User: My target is the endoribonuclease YoeB from Oribacterium sinus, and I have a 93-residue minibinder to start from.

Target sequence: MYELKFTKQASKDYKKALQSNLKDIFEKILDELEQNPYQPPTEKLLGYPIPTFSKRVNIKHRIVYNVDNENNVVKILSMWSHYETI

Starting binder: HNKNEENEDGEEPSPEQKREAVRDALRMLLRKARRNGLSEDWIRRIQAMMRSDASYEDVMRFLEEIGAAGVSKAMNNSLGLLKFLLFLMFEDQ

In silico complex, binder last:
Amino acid sequence: MYELKFTKQASKDYKKALQSNLKDIFEKILDELEQNPYQPPTEKLLGYPIPTFSKRVNIKHRIVYNVDNENNVVKILSMWSHYETI
Amino acid sequence: HNKNEENEDGEEPSPEQKREAVRDALRMLLRKARRNGLSEDWIRRIQAMMRSDASYEDVMRFLEEIGAAGVSKAMNNSLGLLKFLLFLMFEDQ
């Protein structure tokens, strides 16, 4: 069981997500992160000093978070950003 | 035009969005309460609050009351998250 914490950017993103038709899927993913931040599907992002992952919300949006297993904390870094290019 | 309802310009939630956030928090609370095996008395009280026009203060007080009952660490972590998410929508700074 993990405690969720939000960065300033993630807090701004959450307010935007609540105003969208995606709030139910965001709520589901946050609930999954509370229980197990390693549960597939999730993508490990390389180049970060601590374990950092991305969970896809839909084709446009993803949630980026890191995991502190020493304190059982998941820090949500962003919730609205996307980088889909093609 | 007809897309004035996009909130990218306005970062502050409207009064209606704040009321919806209260309803969303109570819905999330009910789901977490059932998952964590809270008693039927707690479930009925949550559902009664969902039917009322509960205020932010009412819900925050209710979340604290549930936490004081000490059901489990998992439930208390979830209550902390719900309090934080509601605070985000109601902070005035």

What does the site look like?

Model: It lies near the target's N-terminus. One side is largely nonpolar, with target L4 and F6 on a strand and Y14 and L18 on a helix, bordered by K15 and Q19. The other is a charged helical surface carrying target K23, D24, E27, D31 and E34. The binder's fourth helix covers the nonpolar side, and its first helix faces the charges. Every structure and outcome here is computed, not measured.

User: The first step is E11Q. Binder E11 sits in a loop with no lasting target contact. Is the variant a stronger binder than the starting design?

Model: No, it is predicted to be equivalent. Q11 finds no steady partner either, so this charge seems to matter little. The starting design remains the parent sequence, which changes only when a swap improves on it.

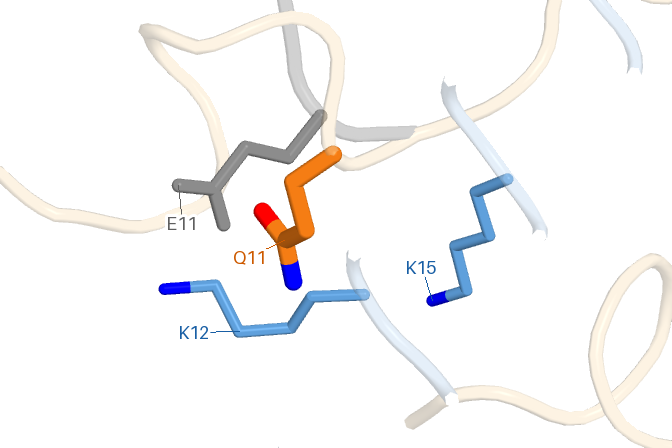
E11Q near target K12 and K15, with the old side chain in gray, the new one in orange and target residues in blue. In every panel, a dashed line is a polar contact in that particular model; only those that persist from model to model count as bonds in the text.

User: Binder M28, in the first helix, rests against target E27. Determine whether binding rises after M28N.

Model: No, predicted binding stays flat, and the swap is dropped. The shorter asparagine only grazes target E27, which suggests that methionine's contact there contributes little.

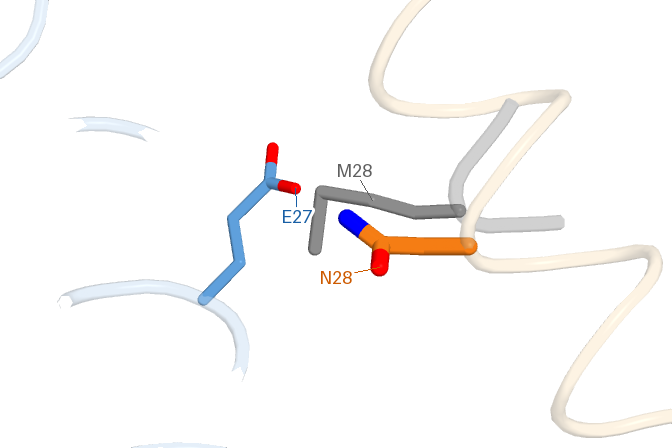
M28N beside target E27.

User: Binder M89, in the fourth helix, lies against target K15 and L18. With M89L, should we expect improvement?

Model: No, expect no meaningful change. Leucine meets the same residues, and binder D92 adds a backbone hydrogen bond to target K15. One medium-sized nonpolar side chain apparently substitutes for another. The parent sequence keeps M89.

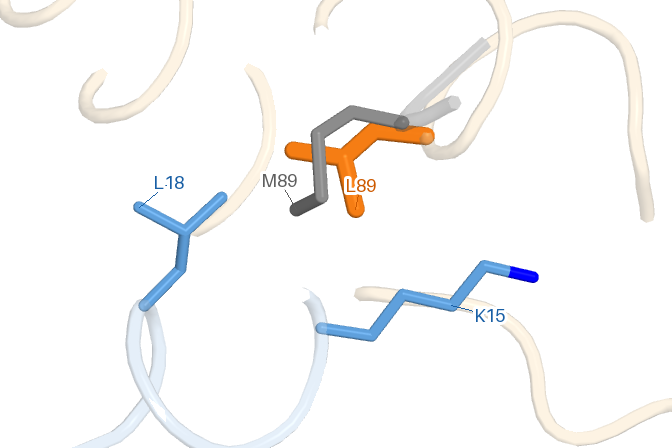
M89L with target K15 and L18.

User: Back at binder M28 and its contact with target E27, rate M28R as positive, negative or null for affinity.

Model: Null, most likely, so it is not carried forward. Arginine lies along target E27 and forms salt bridges with it and target D24. Elsewhere, binder P13 and F84 gain contacts, while L81 loses target L4 and L85 loses target F6. These changes may cancel, and exposed salt bridges often add little because water already solvates the charges well.

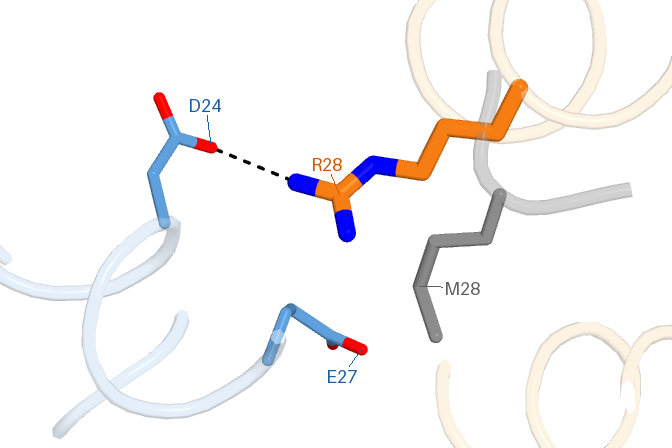
M28R with target D24 and E27.

User: Could you check whether M28Y, replacing that same methionine against target E27, gives the target a stronger partner?

Model: No, a far weaker one is predicted. The variant has no reliable docked position, so its contacts can't be read. Since asparagine and arginine are tolerated, I infer that a broad, rigid ring is hard to accommodate. M28 stays.

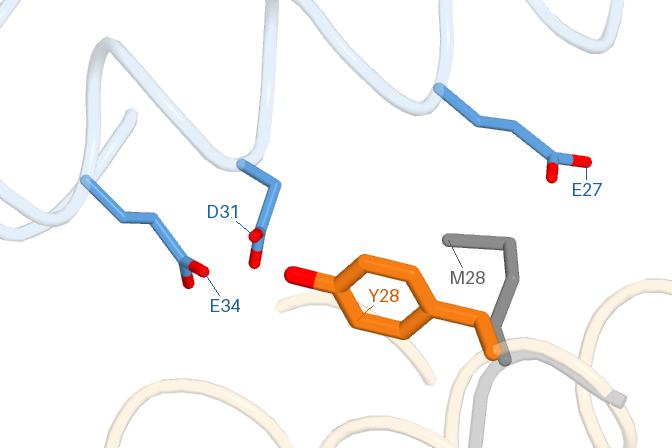
M28Y laid onto the earlier design's pose, with target E27, D31 and E34.

User: Binder D24, in the first helix, touches target K23 and forms a salt bridge with it, but also sits near the like charge of target E27. Describe the change in predicted affinity from D24Q.

Model: Predicted affinity rises, and this variant becomes the parent sequence. Glutamine still touches target K23 and hydrogen-bonds to its backbone and to target E27. Farther away, binder P13 gains target K15, F84 gains target Y14, L85 trades target F6 and Y14 for L18, and L88 loses target S11. In this background, the benefit could come from easing the repulsion or from that wider resettling.

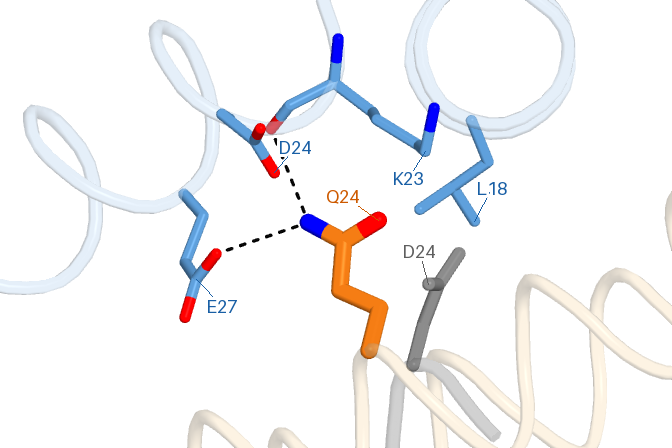
D24Q with target L18, K23, D24 and E27.

User: Binder L81, in the fourth helix, sits against target L4 and F6. Is the L81I variant a stronger binder than the parent sequence?

Model: Yes, it is predicted to be far stronger, and I81 is carried forward. Isoleucine keeps target F6 and reaches target L30 in place of L4. Binder P13 and Q17 gain contacts with target Q19, and L88 meets target K15, though binder K32 loses its salt bridge to target D31. The two side chains are the same size, so the likely cause is shape: branching nearer the backbone may seat the helix better.

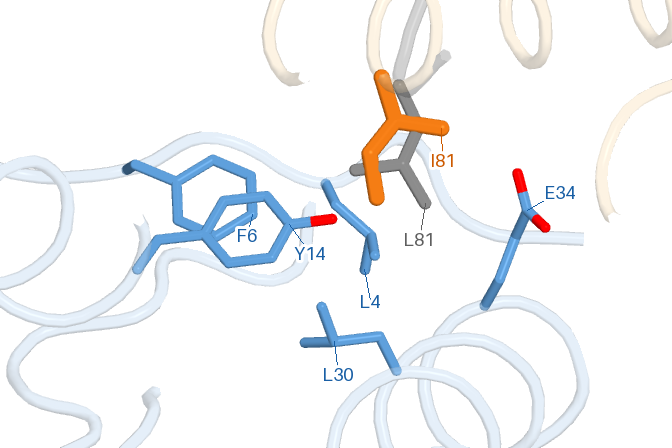
L81I among target L4, F6, Y14, L30 and E34.

User: Binder M28 still leans on target E27. Does binding rise after M28W?

Model: No, predicted binding falls sharply, and the swap is discarded. As with tyrosine, no dependable arrangement of the complex emerges. That supports the idea that this position accepts small or flexible side chains but not bulky aromatics.

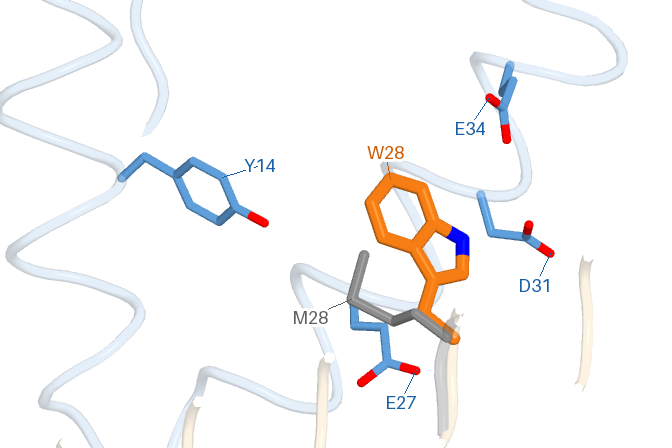
M28W laid onto the earlier design's pose, with target Y14, E27, D31 and E34.

User: Binder M89 now touches target L18 and Q19. If we introduce M89Y, should we expect the binder to improve?

Model: No, expect a steep decline. The binder can't be placed with any certainty, so the reason is a guess: the space that takes methionine or leucine may not suit a large ring with a polar tip. The parent sequence stands.

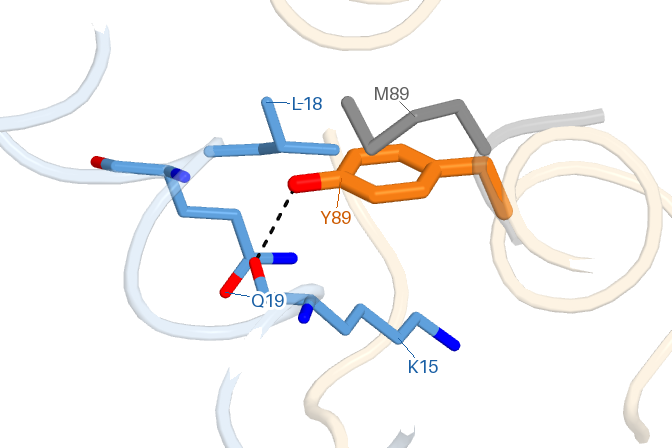
M89Y with target K15, L18 and Q19.

User: Binder L85, in the fourth helix, contacts target L18. How would you rate L85M for affinity?

Model: Positive, most likely, and it joins the parent sequence. Methionine touches both target Y14 and L18, probably because its longer, unbranched chain can bend to fit between them. Binder K32 regains target D31, while A74 and N77 meet target M1 and E3. Binder L88 and D92 lose their contacts with target K15.

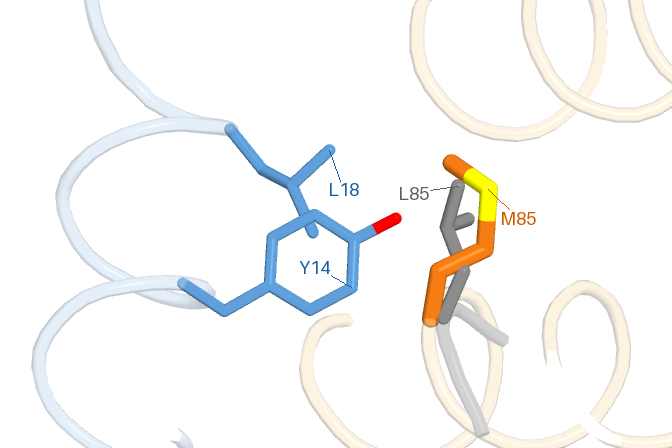
L85M with target Y14 and L18.

User: Binder P13, in the loop before the first helix, nestles against target K15 and Q19. Does P13R give the target a stronger partner?

Model: No, the prediction is a much weaker one, so P13 stays. Arginine still touches target Q19, and binder L88 regains target K15, but the new positive charge lies close to that lysine. Repulsion is a plausible cause, as is losing proline's stiffening of the loop.

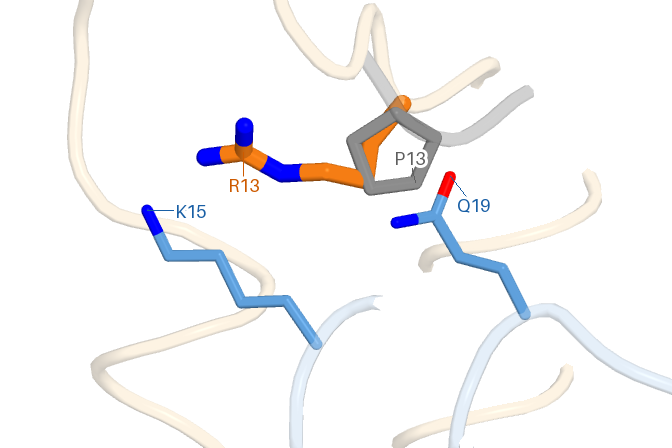
P13R with target K15 and Q19.

User: Binder G10, in the same loop, just brushes target Q19. What happens to predicted affinity with G10S?

Model: It holds steady, and the swap is not kept. Serine has no lasting contact with the target. Binder E91 loses its salt bridge to target K15 at no evident cost, hinting that this pairing is dispensable.

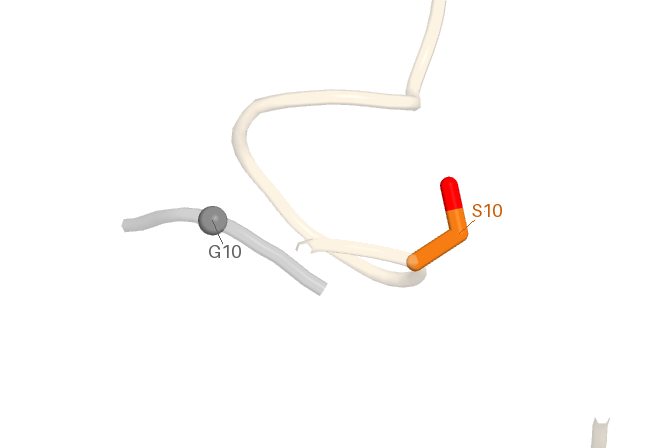
G10S with the old binder laid onto the new pose and no target residue close enough to draw.

User: Binder N7, also in that loop, has no steady partner on the target. Is the N7S variant stronger than the parent sequence?

Model: No, the two are modelled as equivalent, and N7 remains. Serine doesn't engage the target either, so exchanging small polar residues here probably leaves the interface undisturbed.

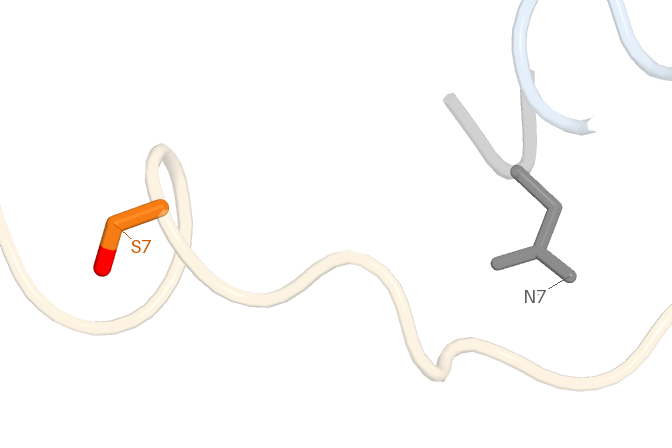
N7S with the old binder laid onto the new pose and no target residue within drawing range.

User: Binder M85 lies against target Y14 and L18. Determine whether binding rises after M85I.

Model: No, predicted binding falls a long way, so M85 is retained. Isoleucine touches the same residues, while binder D92 gains a backbone hydrogen bond to target K15 and E91 loses its salt bridge there. Those contacts don't explain so large a drop. With methionine ahead of both leucine and isoleucine, I infer that this spot prefers reach and flexibility, and dislikes the branching near the backbone that suits binder position 81.

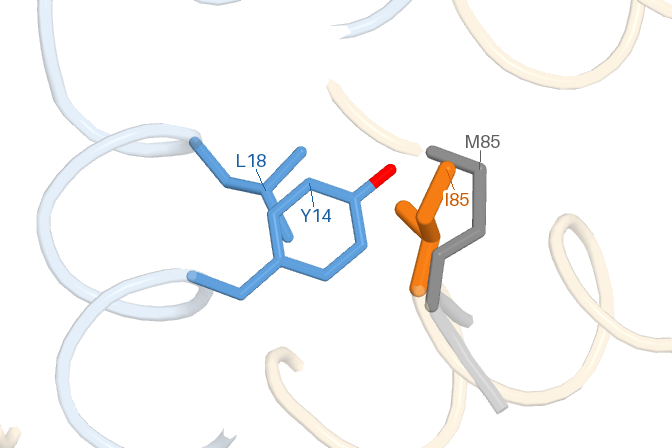
M85I with target Y14 and L18.

User: Binder E5, in the N-terminal loop, makes no regular contact with the target. Should we expect E5Q to improve the binder?

Model: No, expect essentially no change. Glutamine is just as unengaged, and the lost charge is presumably too remote to matter. The parent sequence keeps E5.

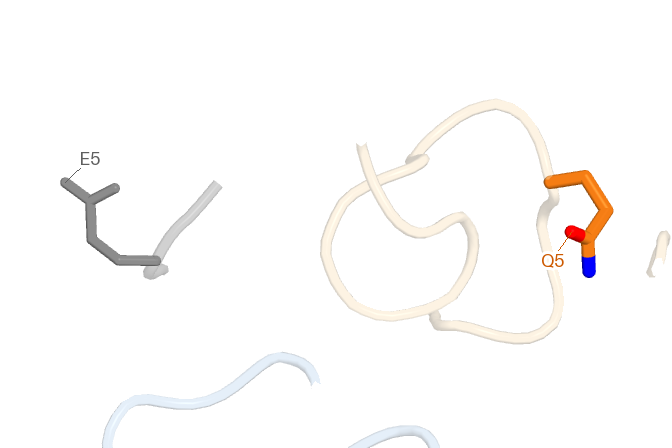
E5Q with the old binder laid onto the new pose and no target residue near enough to show.

User: Binder M89 rests on target L18 and Q19. Rate M89E as positive, negative or null for affinity.

Model: Strongly negative, most likely, and it is set aside. The prediction yields no trustworthy binding geometry. A carboxylate against target L18 would probably be costly to strip of water, even with target K15 nearby. Together with the leucine and tyrosine results, this points to a medium-sized, nonpolar side chain.

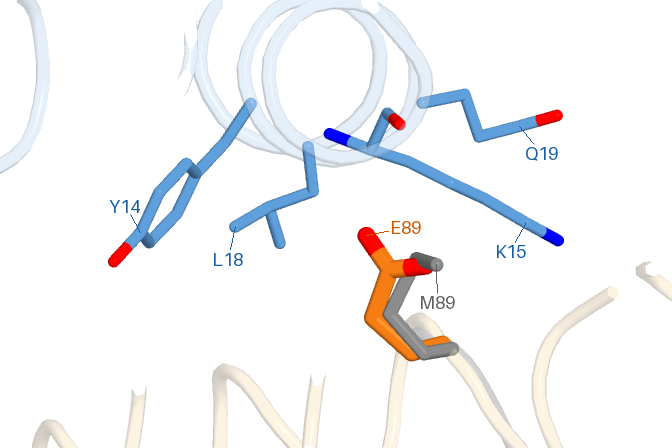
M89E laid onto the earlier design's pose, with target Y14, K15, L18 and Q19.

User: Binder Q24 touches target K23 and hydrogen-bonds to its backbone and to target E27. Could you check whether Q24D gives the target a stronger partner?

Model: Yes, a stronger partner is predicted, and it becomes the parent sequence. The restored aspartate forms a salt bridge with target K23. Binder E20 now pairs with that lysine too, and binder R27 with target E27. This reverses an earlier favorable swap, but I81 and M85 have arrived since. They may seat the binder so that the charges line up better, which would make the preference here dependent on context.

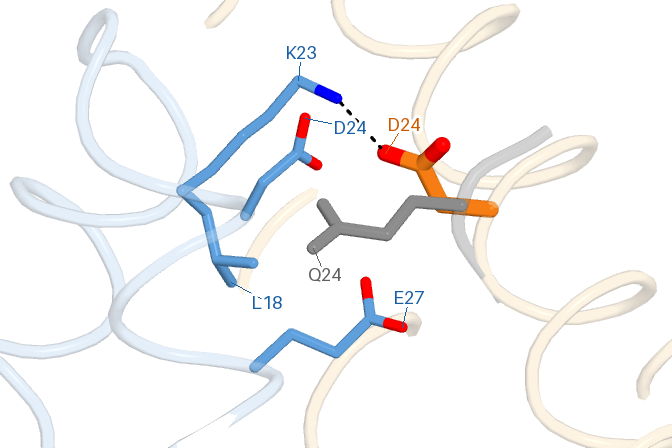
Q24D with target L18, K23, D24 and E27.

User: Binder F84, in the fourth helix, contacts target F6, S11 and Y14. Describe the change in predicted affinity from F84L.

Model: Predicted affinity holds steady, so F84 stays. Leucine keeps only target F6, but binder L88 picks up target S11 and K15, which may compensate for the smaller side chain.

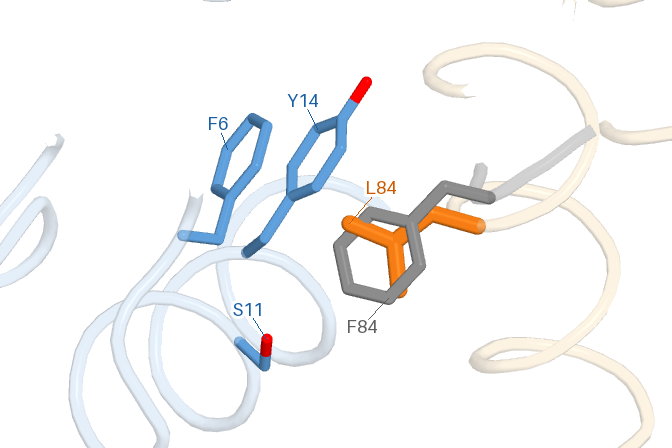
F84L with target F6, S11 and Y14.

User: Which design is best overall, and what does this target want from a binder?

Model: The best is the parent sequence after Q24D. It differs from the start only by L81I and L85M, yet is predicted to bind far better, with a confidently modelled interface.

Final binder: HNKNEENEDGEEPSPEQKREAVRDALRMLLRKARRNGLSEDWIRRIQAMMRSDASYEDVMRFLEEIGAAGVSKAMNNSLGILKFMLFLMFEDQ

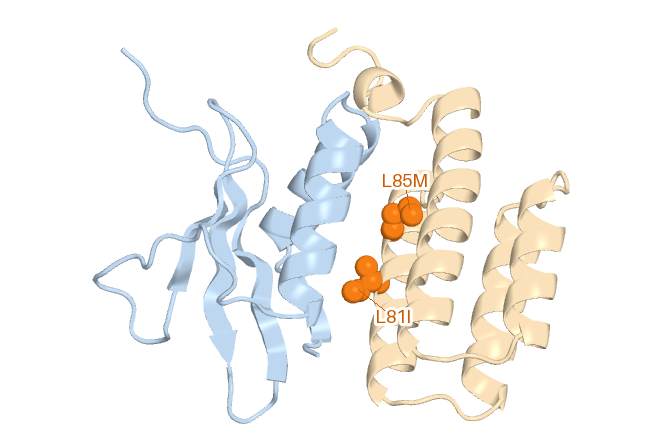
The whole final complex, with the target in pale blue, the binder in pale orange and side chains that differ from the start as orange spheres.

The predictions favor a closely fitted nonpolar face on the binder's fourth helix. Position 81 prefers isoleucine, which in the final model lies against target L4 and E34. Position 85 prefers flexible methionine against target Y14 and L18. Position 89 takes methionine or leucine beside target L18, and position 84 takes phenylalanine or leucine against target F6.

On the first helix, the favored design offers complementary charges: binder E20 and D24 to target K23, binder R27 and R31 to target E27, binder K32 to target D31 and E34, and binder R35 to target D31. Of these, only position 24 is varied, and aspartate leads glutamine once I81 and M85 are present. In the preceding loop, proline at 13 suits target K15 and Q19, while modest swaps at binder positions 5, 7, 10 and 11 make little difference.

The predictions argue against bulky aromatics at binder position 28, tyrosine or glutamate at 89, isoleucine at 85, and arginine at 13 beside target K15.